# Residue replacements in a nanobody designed against a bacterial 4,5-dioxygenase

The target was a bacterial 4,5-dioxygenase.

Target sequence: MKENSIITGFHAHVYYDTETRETAARIREGLGAIFEVKFGRWHDQPIGPHPQAMYQIAFSTNQFTQVVPWLMLNREGLDILVHPETGDDVTDHTAHSLWLGNKLNLNIDFLQRIKPNAS

Starting nanobody, numbered sequentially along the chain: EVQLLESGGGEVQPGGSLRLSCAASGFTVSDSIMSWYRQAPGKQREWVSTITRDGSTNYAESVKGRFTISRDNAKNTLYLQMSSLRAEDTAVYYCARLYIPKDDGIKEYSLVWGQGTLVTVKP

This is the structural model for those sequences.
Amino acid sequence: MKENSIITGFHAHVYYDTETRETAARIREGLGAIFEVKFGRWHDQPIGPHPQAMYQIAFSTNQFTQVVPWLMLNREGLDILVHPETGDDVTDHTAHSLWLGNKLNLNIDFLQRIKPNAS
Amino acid sequence: EVQLLESGGGEVQPGGSLRLSCAASGFTVSDSIMSWYRQAPGKQREWVSTITRDGSTNYAESVKGRFTISRDNAKNTLYLQMSSLRAEDTAVYYCARLYIPKDDGIKEYSLVWGQGTLVTVKP
Repeated sequence: MKENSIITGFHAHVYYDTETRETAARIREGLGAIFEVKFGRWHDQPIGPHPQAMYQIAFSTNQFTQVVPWLMLNREGLDILVHPETGDDVTDHTAHSLWLGNKLNLNIDFLQRIKPNAS
Repeated sequence: EVQLLESGGGEVQPGGSLRLSCAASGFTVSDSIMSWYRQAPGKQREWVSTITRDGSTNYAESVKGRFTISRDNAKNTLYLQMSSLRAEDTAVYYCARLYIPKDDGIKEYSLVWGQGTLVTVKP
């Protein structure tokens, strides 16, 4: 059993494409007007494990119960990955993940390629 | 300014060996995740091997046991030792630096490529 205290924060990833970028902008602006969260850059091309365009949102454990419900109500049909930060990136993007909308096929091999070997 | 310069490519017979080098400037190779990729004509660029900051190594299944990634921190250089080369290994090989700064909880992937070095394995 893992303790919740291993979580140091959360990320959400708002996925979009060229047709839905304006919707992603409304979500970004709306969330930022209400909560003091951190936004990553717009990535209009796939990067890292992400199979399409997205930006990330970093928020703390004490914001989870306000940020995630807001996203549930205001995502306007966009798919959103929510995951904790525990130091185990592979598991955080798989077993620890929470999907709003459709679960996308993340490039988990990318995360495996860059993780240290414990051998 | 981050720069990567690959060398060591050339023509080789099947079963032969080559050692690729990637001279890095503007950063210390041990402070980044370093990789080799390759791109065969008409194909997408594909991952070959990675060495992490702590020195752990990972390989694509197609090259495992034949290729060895390494680095020389004193020379700030990444290497790919290739052996038992096959025709399907023909490609332009790219050195890549992956830097993941964590700023205020945000992880931003930064990937910088070298210019590439051509490896041709003759039929």

All structures and binding effects described here were predicted by computation, not measured experimentally.

## CDR2 and the target's C-terminal segment

In trial 1, changing binder asparagine 58 to lysine was predicted to enhance affinity relative to the starting design. Asn58, in CDR2, had hydrogen-bonded to the backbone of target Arg113. The longer lysine lay against Arg113 and bonded to the backbones of target Gln112 and Lys115, plausibly because its amine suited the carbonyls exposed at the helix end. This variant became the current lead.

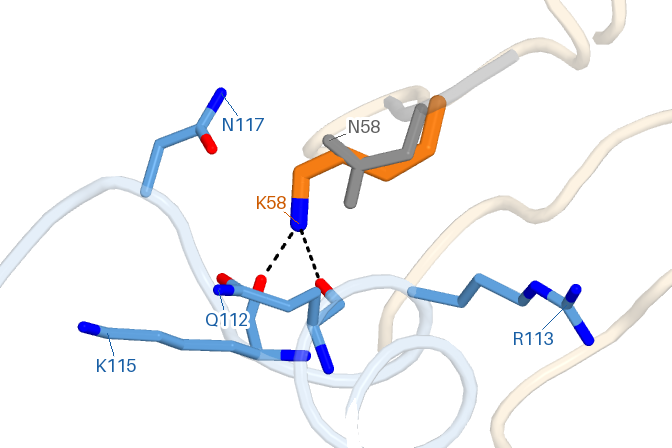
Asparagine 58 (gray) to lysine (orange), with target Gln112, Arg113, Lys115 and Asn117 in blue. In every panel, a dashed line is a polar contact in that particular model; some don't hold up in repeat predictions, and the text doesn't count them.

## The CDR3 and CDR2 contact patches

Trial 2 changed lysine 107 to tyrosine and tyrosine 109 to isoleucine in CDR3, and affinity was expected to fall sharply. Position 107 traded salt bridges with target Glu85 and Asp89 for a hydrogen bond to Glu85 and contact with His11. Binder Tyr109 had covered target Ile47, Gly48, Pro49 and Phe110, whereas isoleucine reached only Ile47. Either loss could have been responsible.

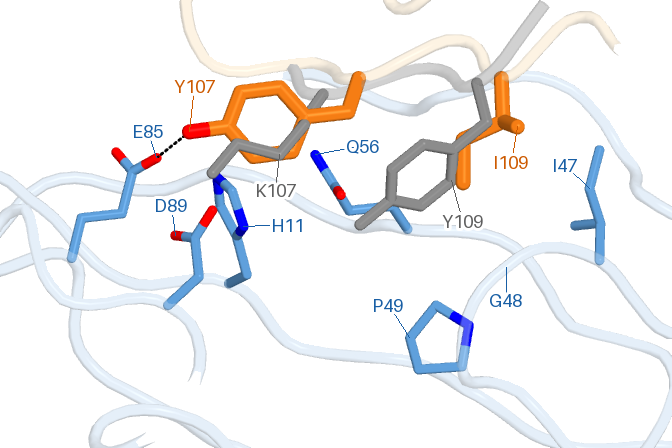
Lysine 107 to tyrosine and tyrosine 109 to isoleucine, with target His11, Ile47, Pro49, Glu85 and Asp89.

In trial 3, the CDR2 variant with threonine 50 changed to aspartate was severely impaired in predicted binding. Threonine had only grazed target Arg113, and aspartate formed a salt bridge with it. However, binder Trp47, Thr52 and Asp54 lost their respective contacts with target Arg113, Ile114 and Pro116. Despite some gains elsewhere, the new charge pair seemed to come at the expense of the surrounding fit.

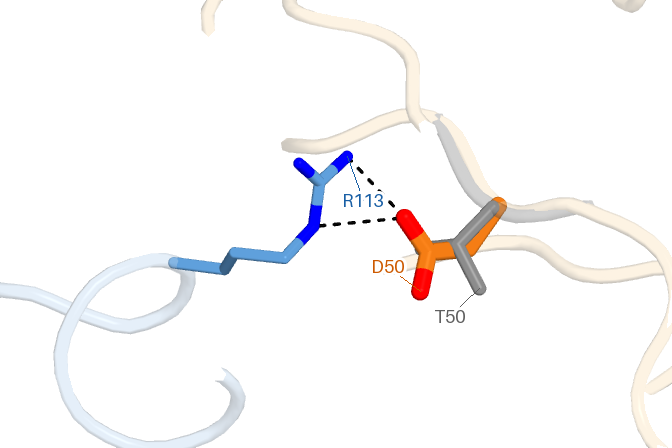
Threonine 50 to aspartate beside target Arg113, with the old binder overlaid on the new pose.

With aspartate 54 changed to tyrosine and isoleucine 106 to histidine in trial 4, binding was predicted to be much poorer. Binder Asp54 had rested on target Pro116, and Ile106 against target Lys38, Phe39, Gly40, Gln56 and Ala58. The variant could not be placed reliably on the target, so no new contacts could explain the result.

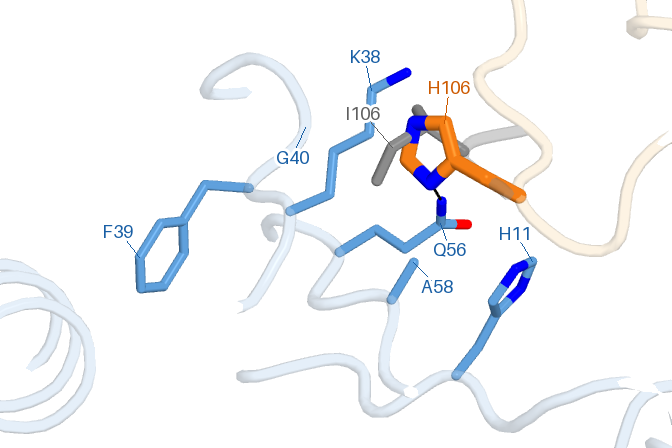
Isoleucine 106 to histidine, with target Lys38, Phe39, Gly40, Gln56 and Ala58.

Trial 5, lysine 58 to aspartate with glutamate 108 to glycine, was predicted to reduce affinity greatly compared with the current lead. Again the binding geometry was uncertain. Aspartate could not donate lysine's hydrogen bonds, and glycine removed a CDR3 side chain that had engaged target Gly40, Arg41 and His43, so both replacements were plausible causes.

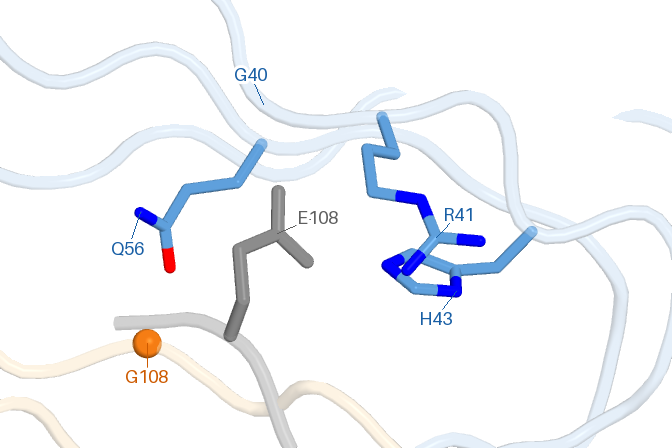
Glutamate 108 to glycine, with target Gly40, Arg41, His43 and Gln56.

When trial 6 changed lysine 58 to glutamate and lysine 107 to alanine, affinity was expected to drop steeply. Binder Glu58 lost the bonds to the target backbone and scarcely reached Arg113. Ala107 kept its main-chain bond to target Gln56 but had no charge to pair with Glu85 and Asp89. The two effects could not be separated.

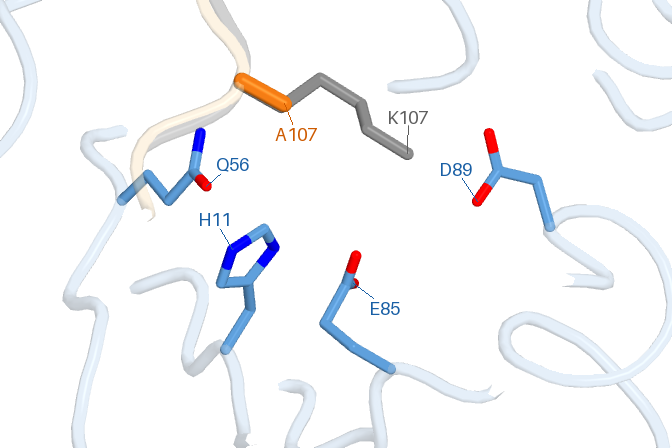
Lysine 107 to alanine, with target His11, Gln56, Glu85 and Asp89.

## CDR3 against the target's strands and loops

Trial 7 changed isoleucine 106 to leucine and leucine 111 to phenylalanine, and modelled binding was improved. Leu106 touched the same target residues as isoleucine. Binder Leu111 had made no lasting contact, but the larger phenylalanine reached the hydrophobic target residues Ile47 and Phe110. Binder Glu108 also gained a hydrogen bond to target Gln56. Neither replacement could be credited alone, and both entered the current lead.

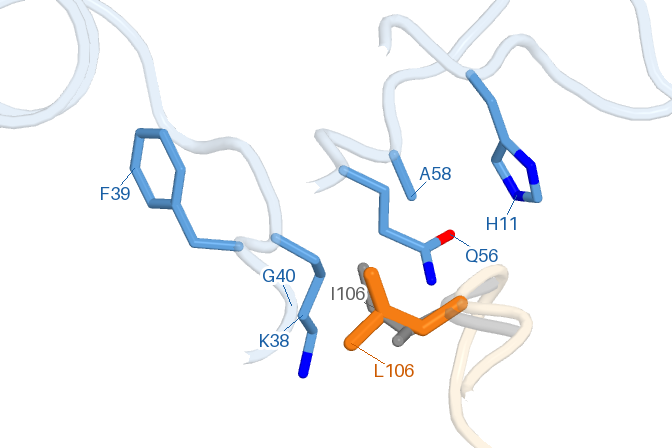
Isoleucine 106 to leucine, with target Lys38, Phe39, Gly40, Gln56 and Ala58.

With lysine 107 to tyrosine as the sole replacement in trial 8, binding was predicted to be poorer. The ring lay against target His11 and the main-chain bond to Gln56 survived, but the salt bridges to Glu85 and Asp89 disappeared. Aromatic contact apparently did not make up for positive charge at this acidic site.

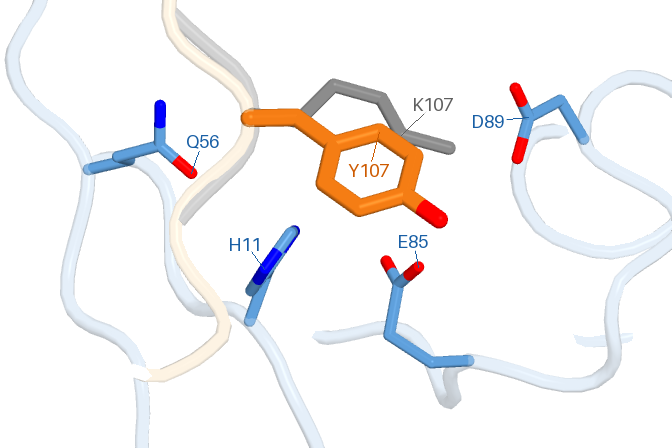
Lysine 107 to tyrosine, with target His11, Gln56, Glu85 and Asp89.

In trial 9, proline 101 to aspartate with serine 110 to glutamate was predicted to enhance affinity over the current lead. Neither original residue had steadily contacted the target, nor did Asp101. Binder Glu110 only brushed target Arg41, while Lys107 gained packing against target Asp89. Attraction to Arg41 or altered loop flexibility may have helped, but the contacts offered no clear explanation. Both replacements were carried forward.

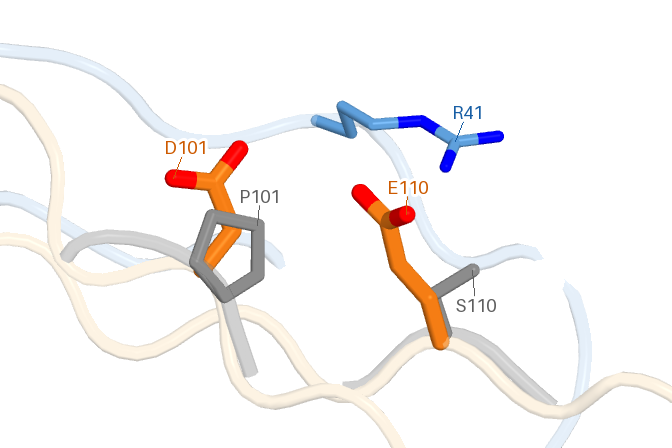
Proline 101 to aspartate and serine 110 to glutamate, with target Arg41.

After glycine 105 was changed to alanine and glutamate 108 to tyrosine in trial 10, affinity was expected to decrease greatly. Ala105 retained the main-chain bond to target His11. Tyr108 still lay along target Gly40 and Arg41 but lost the hydrogen bonds to His43 and Gln56. Binder Leu106 also lost contact with target Ala58, suggesting that added bulk disturbed the loop's seating.

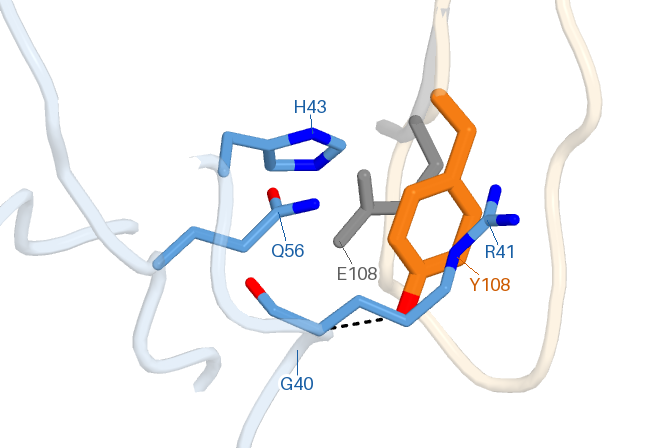
Glutamate 108 to tyrosine, with target Gly40, Arg41, His43 and Gln56.

The trial 11 variant, glutamate 108 to tryptophan with tyrosine 109 to glutamine, was strongly impaired in computed binding. Tryptophan touched target Gly40 and Arg41 without any of glutamate's hydrogen bonds, and glutamine merely skimmed the nonpolar patch that tyrosine had covered. Binder residues 104 to 106 lost contacts too, so the disruption appeared to spread along the loop.

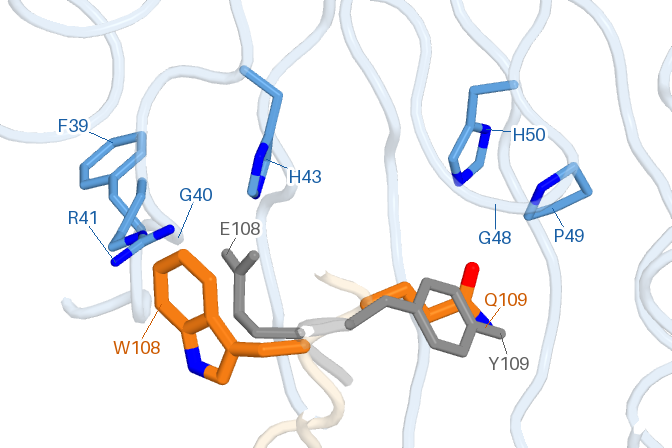
Glutamate 108 to tryptophan and tyrosine 109 to glutamine, with target Gly40, Arg41, His43, Gly48 and Pro49.

With aspartate 104 changed to leucine in trial 12, binding was predicted to be comparable. Both side chains rested against target Lys38, suggesting that a negative charge was dispensable here. The current lead kept its aspartate.

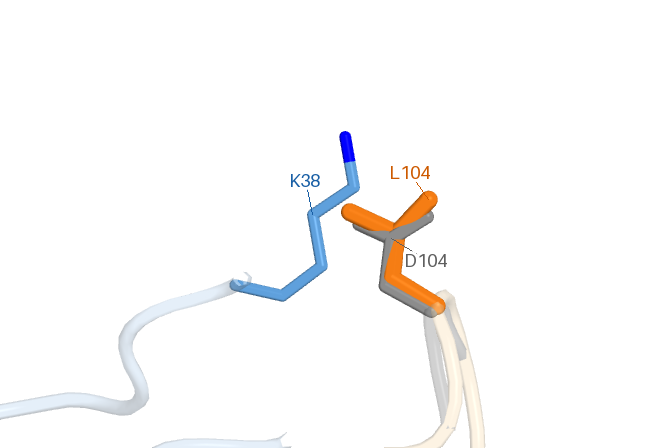
Aspartate 104 to leucine, with target Lys38.

In trial 13, leucine 106 to phenylalanine was predicted to reduce affinity sharply. The ring met the same target residues as leucine, namely Lys38, Phe39, Gly40, Gln56 and Ala58, so the contacts did not explain the loss. A site that accommodated leucine and isoleucine may have been too tight for a rigid ring.

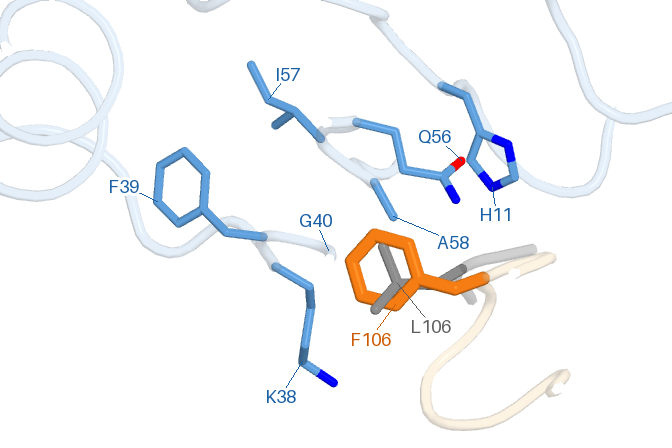
Leucine 106 to phenylalanine, with target Lys38, Phe39, Gly40, Gln56 and Ala58.

## Binder position 58 at the helix end

When trial 14 changed lysine 58 to tyrosine, affinity was expected to decrease. Tyrosine kept contact with target Arg113 and a bond to the Lys115 backbone, and added one to Asn117. It lost the bond to the Gln112 backbone, however, and a neutral hydroxyl probably suited the helix end less well than a charged amine.

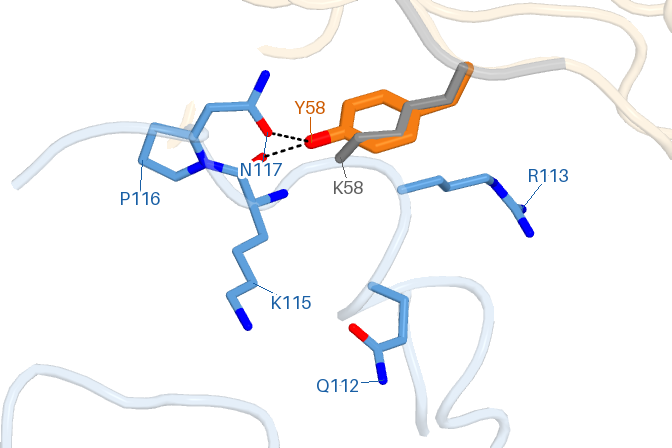
Lysine 58 to tyrosine, with target Gln112, Arg113, Lys115 and Asn117.

The lysine 58 to tryptophan variant of trial 15 was impaired in predicted binding. The ring lay against target Arg113 but made neither of lysine's backbone bonds. Binder Ser56 also lost its hold on target Asn117, while binder Asp54 shifted from Pro116 to Asn117, possibly as CDR2 adjusted to the bulk.

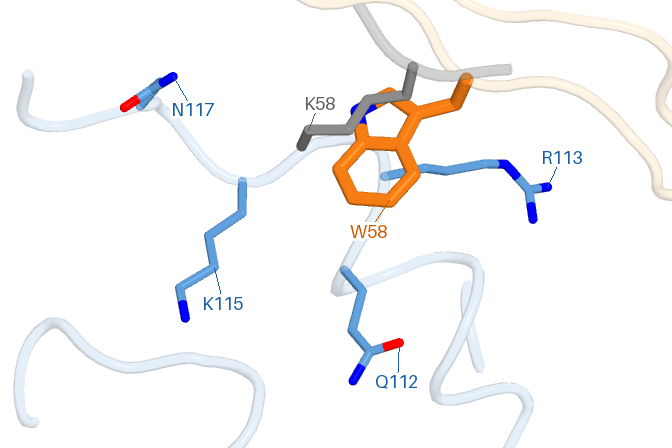
Lysine 58 to tryptophan, with target Gln112, Arg113, Lys115 and Asn117.

With lysine 58 changed to glutamine and leucine 106 to isoleucine in trial 16, binding was expected to be poorer. Gln58 retained only the contact with target Arg113. Ile106 kept leucine's partners, but binder Glu108 lost contact with target Gly40 and its bond to Gln56. That bond had appeared alongside Leu106 in trial 7, hinting at a link, although neither trial isolated it.

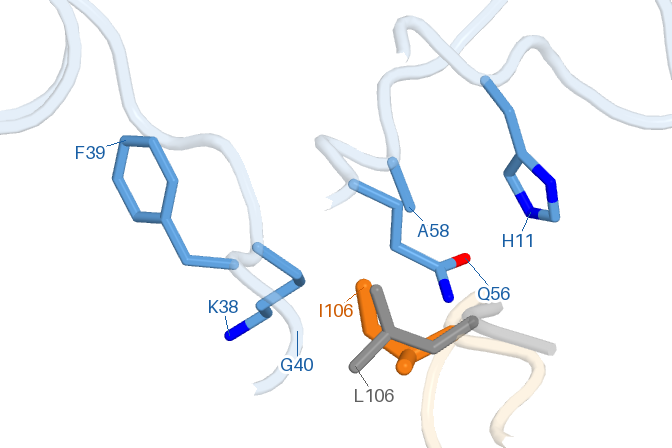
Leucine 106 to isoleucine, with target Lys38, Phe39, Gly40, Gln56 and Ala58.

## The whole interface

The best design came from trial 9 and was predicted to bind far better than the starting nanobody, with a confidently modelled interface. It combined asparagine 58 to lysine, proline 101 to aspartate, isoleucine 106 to leucine, serine 110 to glutamate and leucine 111 to phenylalanine.

Final sequence: EVQLLESGGGEVQPGGSLRLSCAASGFTVSDSIMSWYRQAPGKQREWVSTITRDGSTKYAESVKGRFTISRDNAKNTLYLQMSSLRAEDTAVYYCARLYIDKDDGLKEYEFVWGQGTLVTVKP

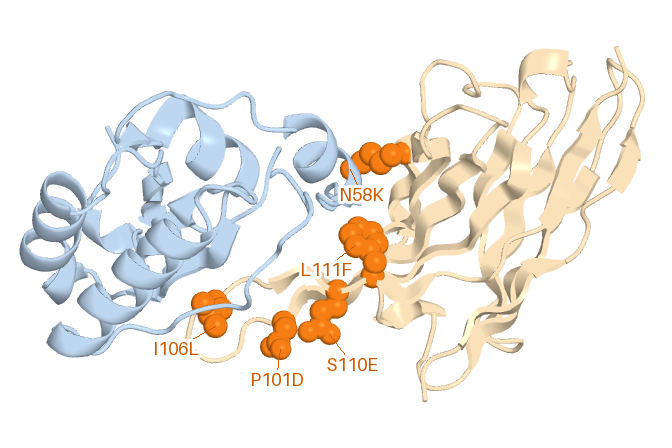
The final complex, with the target pale blue, the binder pale orange and the replaced side chains as orange spheres.

The predictions favored an interface carried by binder residues 106 to 109 and position 58. In CDR3, this meant an aliphatic residue at 106, lysine at 107 for target Glu85 and Asp89, glutamate at 108 for hydrogen bonds around target His43, and tyrosine at 109 over target Ile47 to Pro49. The preferences at 108 and 109 rested on paired replacements, as did those for Phe111, Asp101 and Glu110, while position 104 accepted aspartate or leucine. In CDR2, lysine at 58 was favored, apparently as a flexible, positive donor to the target backbone. The predictions argued against acidic or aromatic residues at 58, aspartate at 50, rings at 106 or 108, smaller side chains at 109, and loss of the positive charge at 107.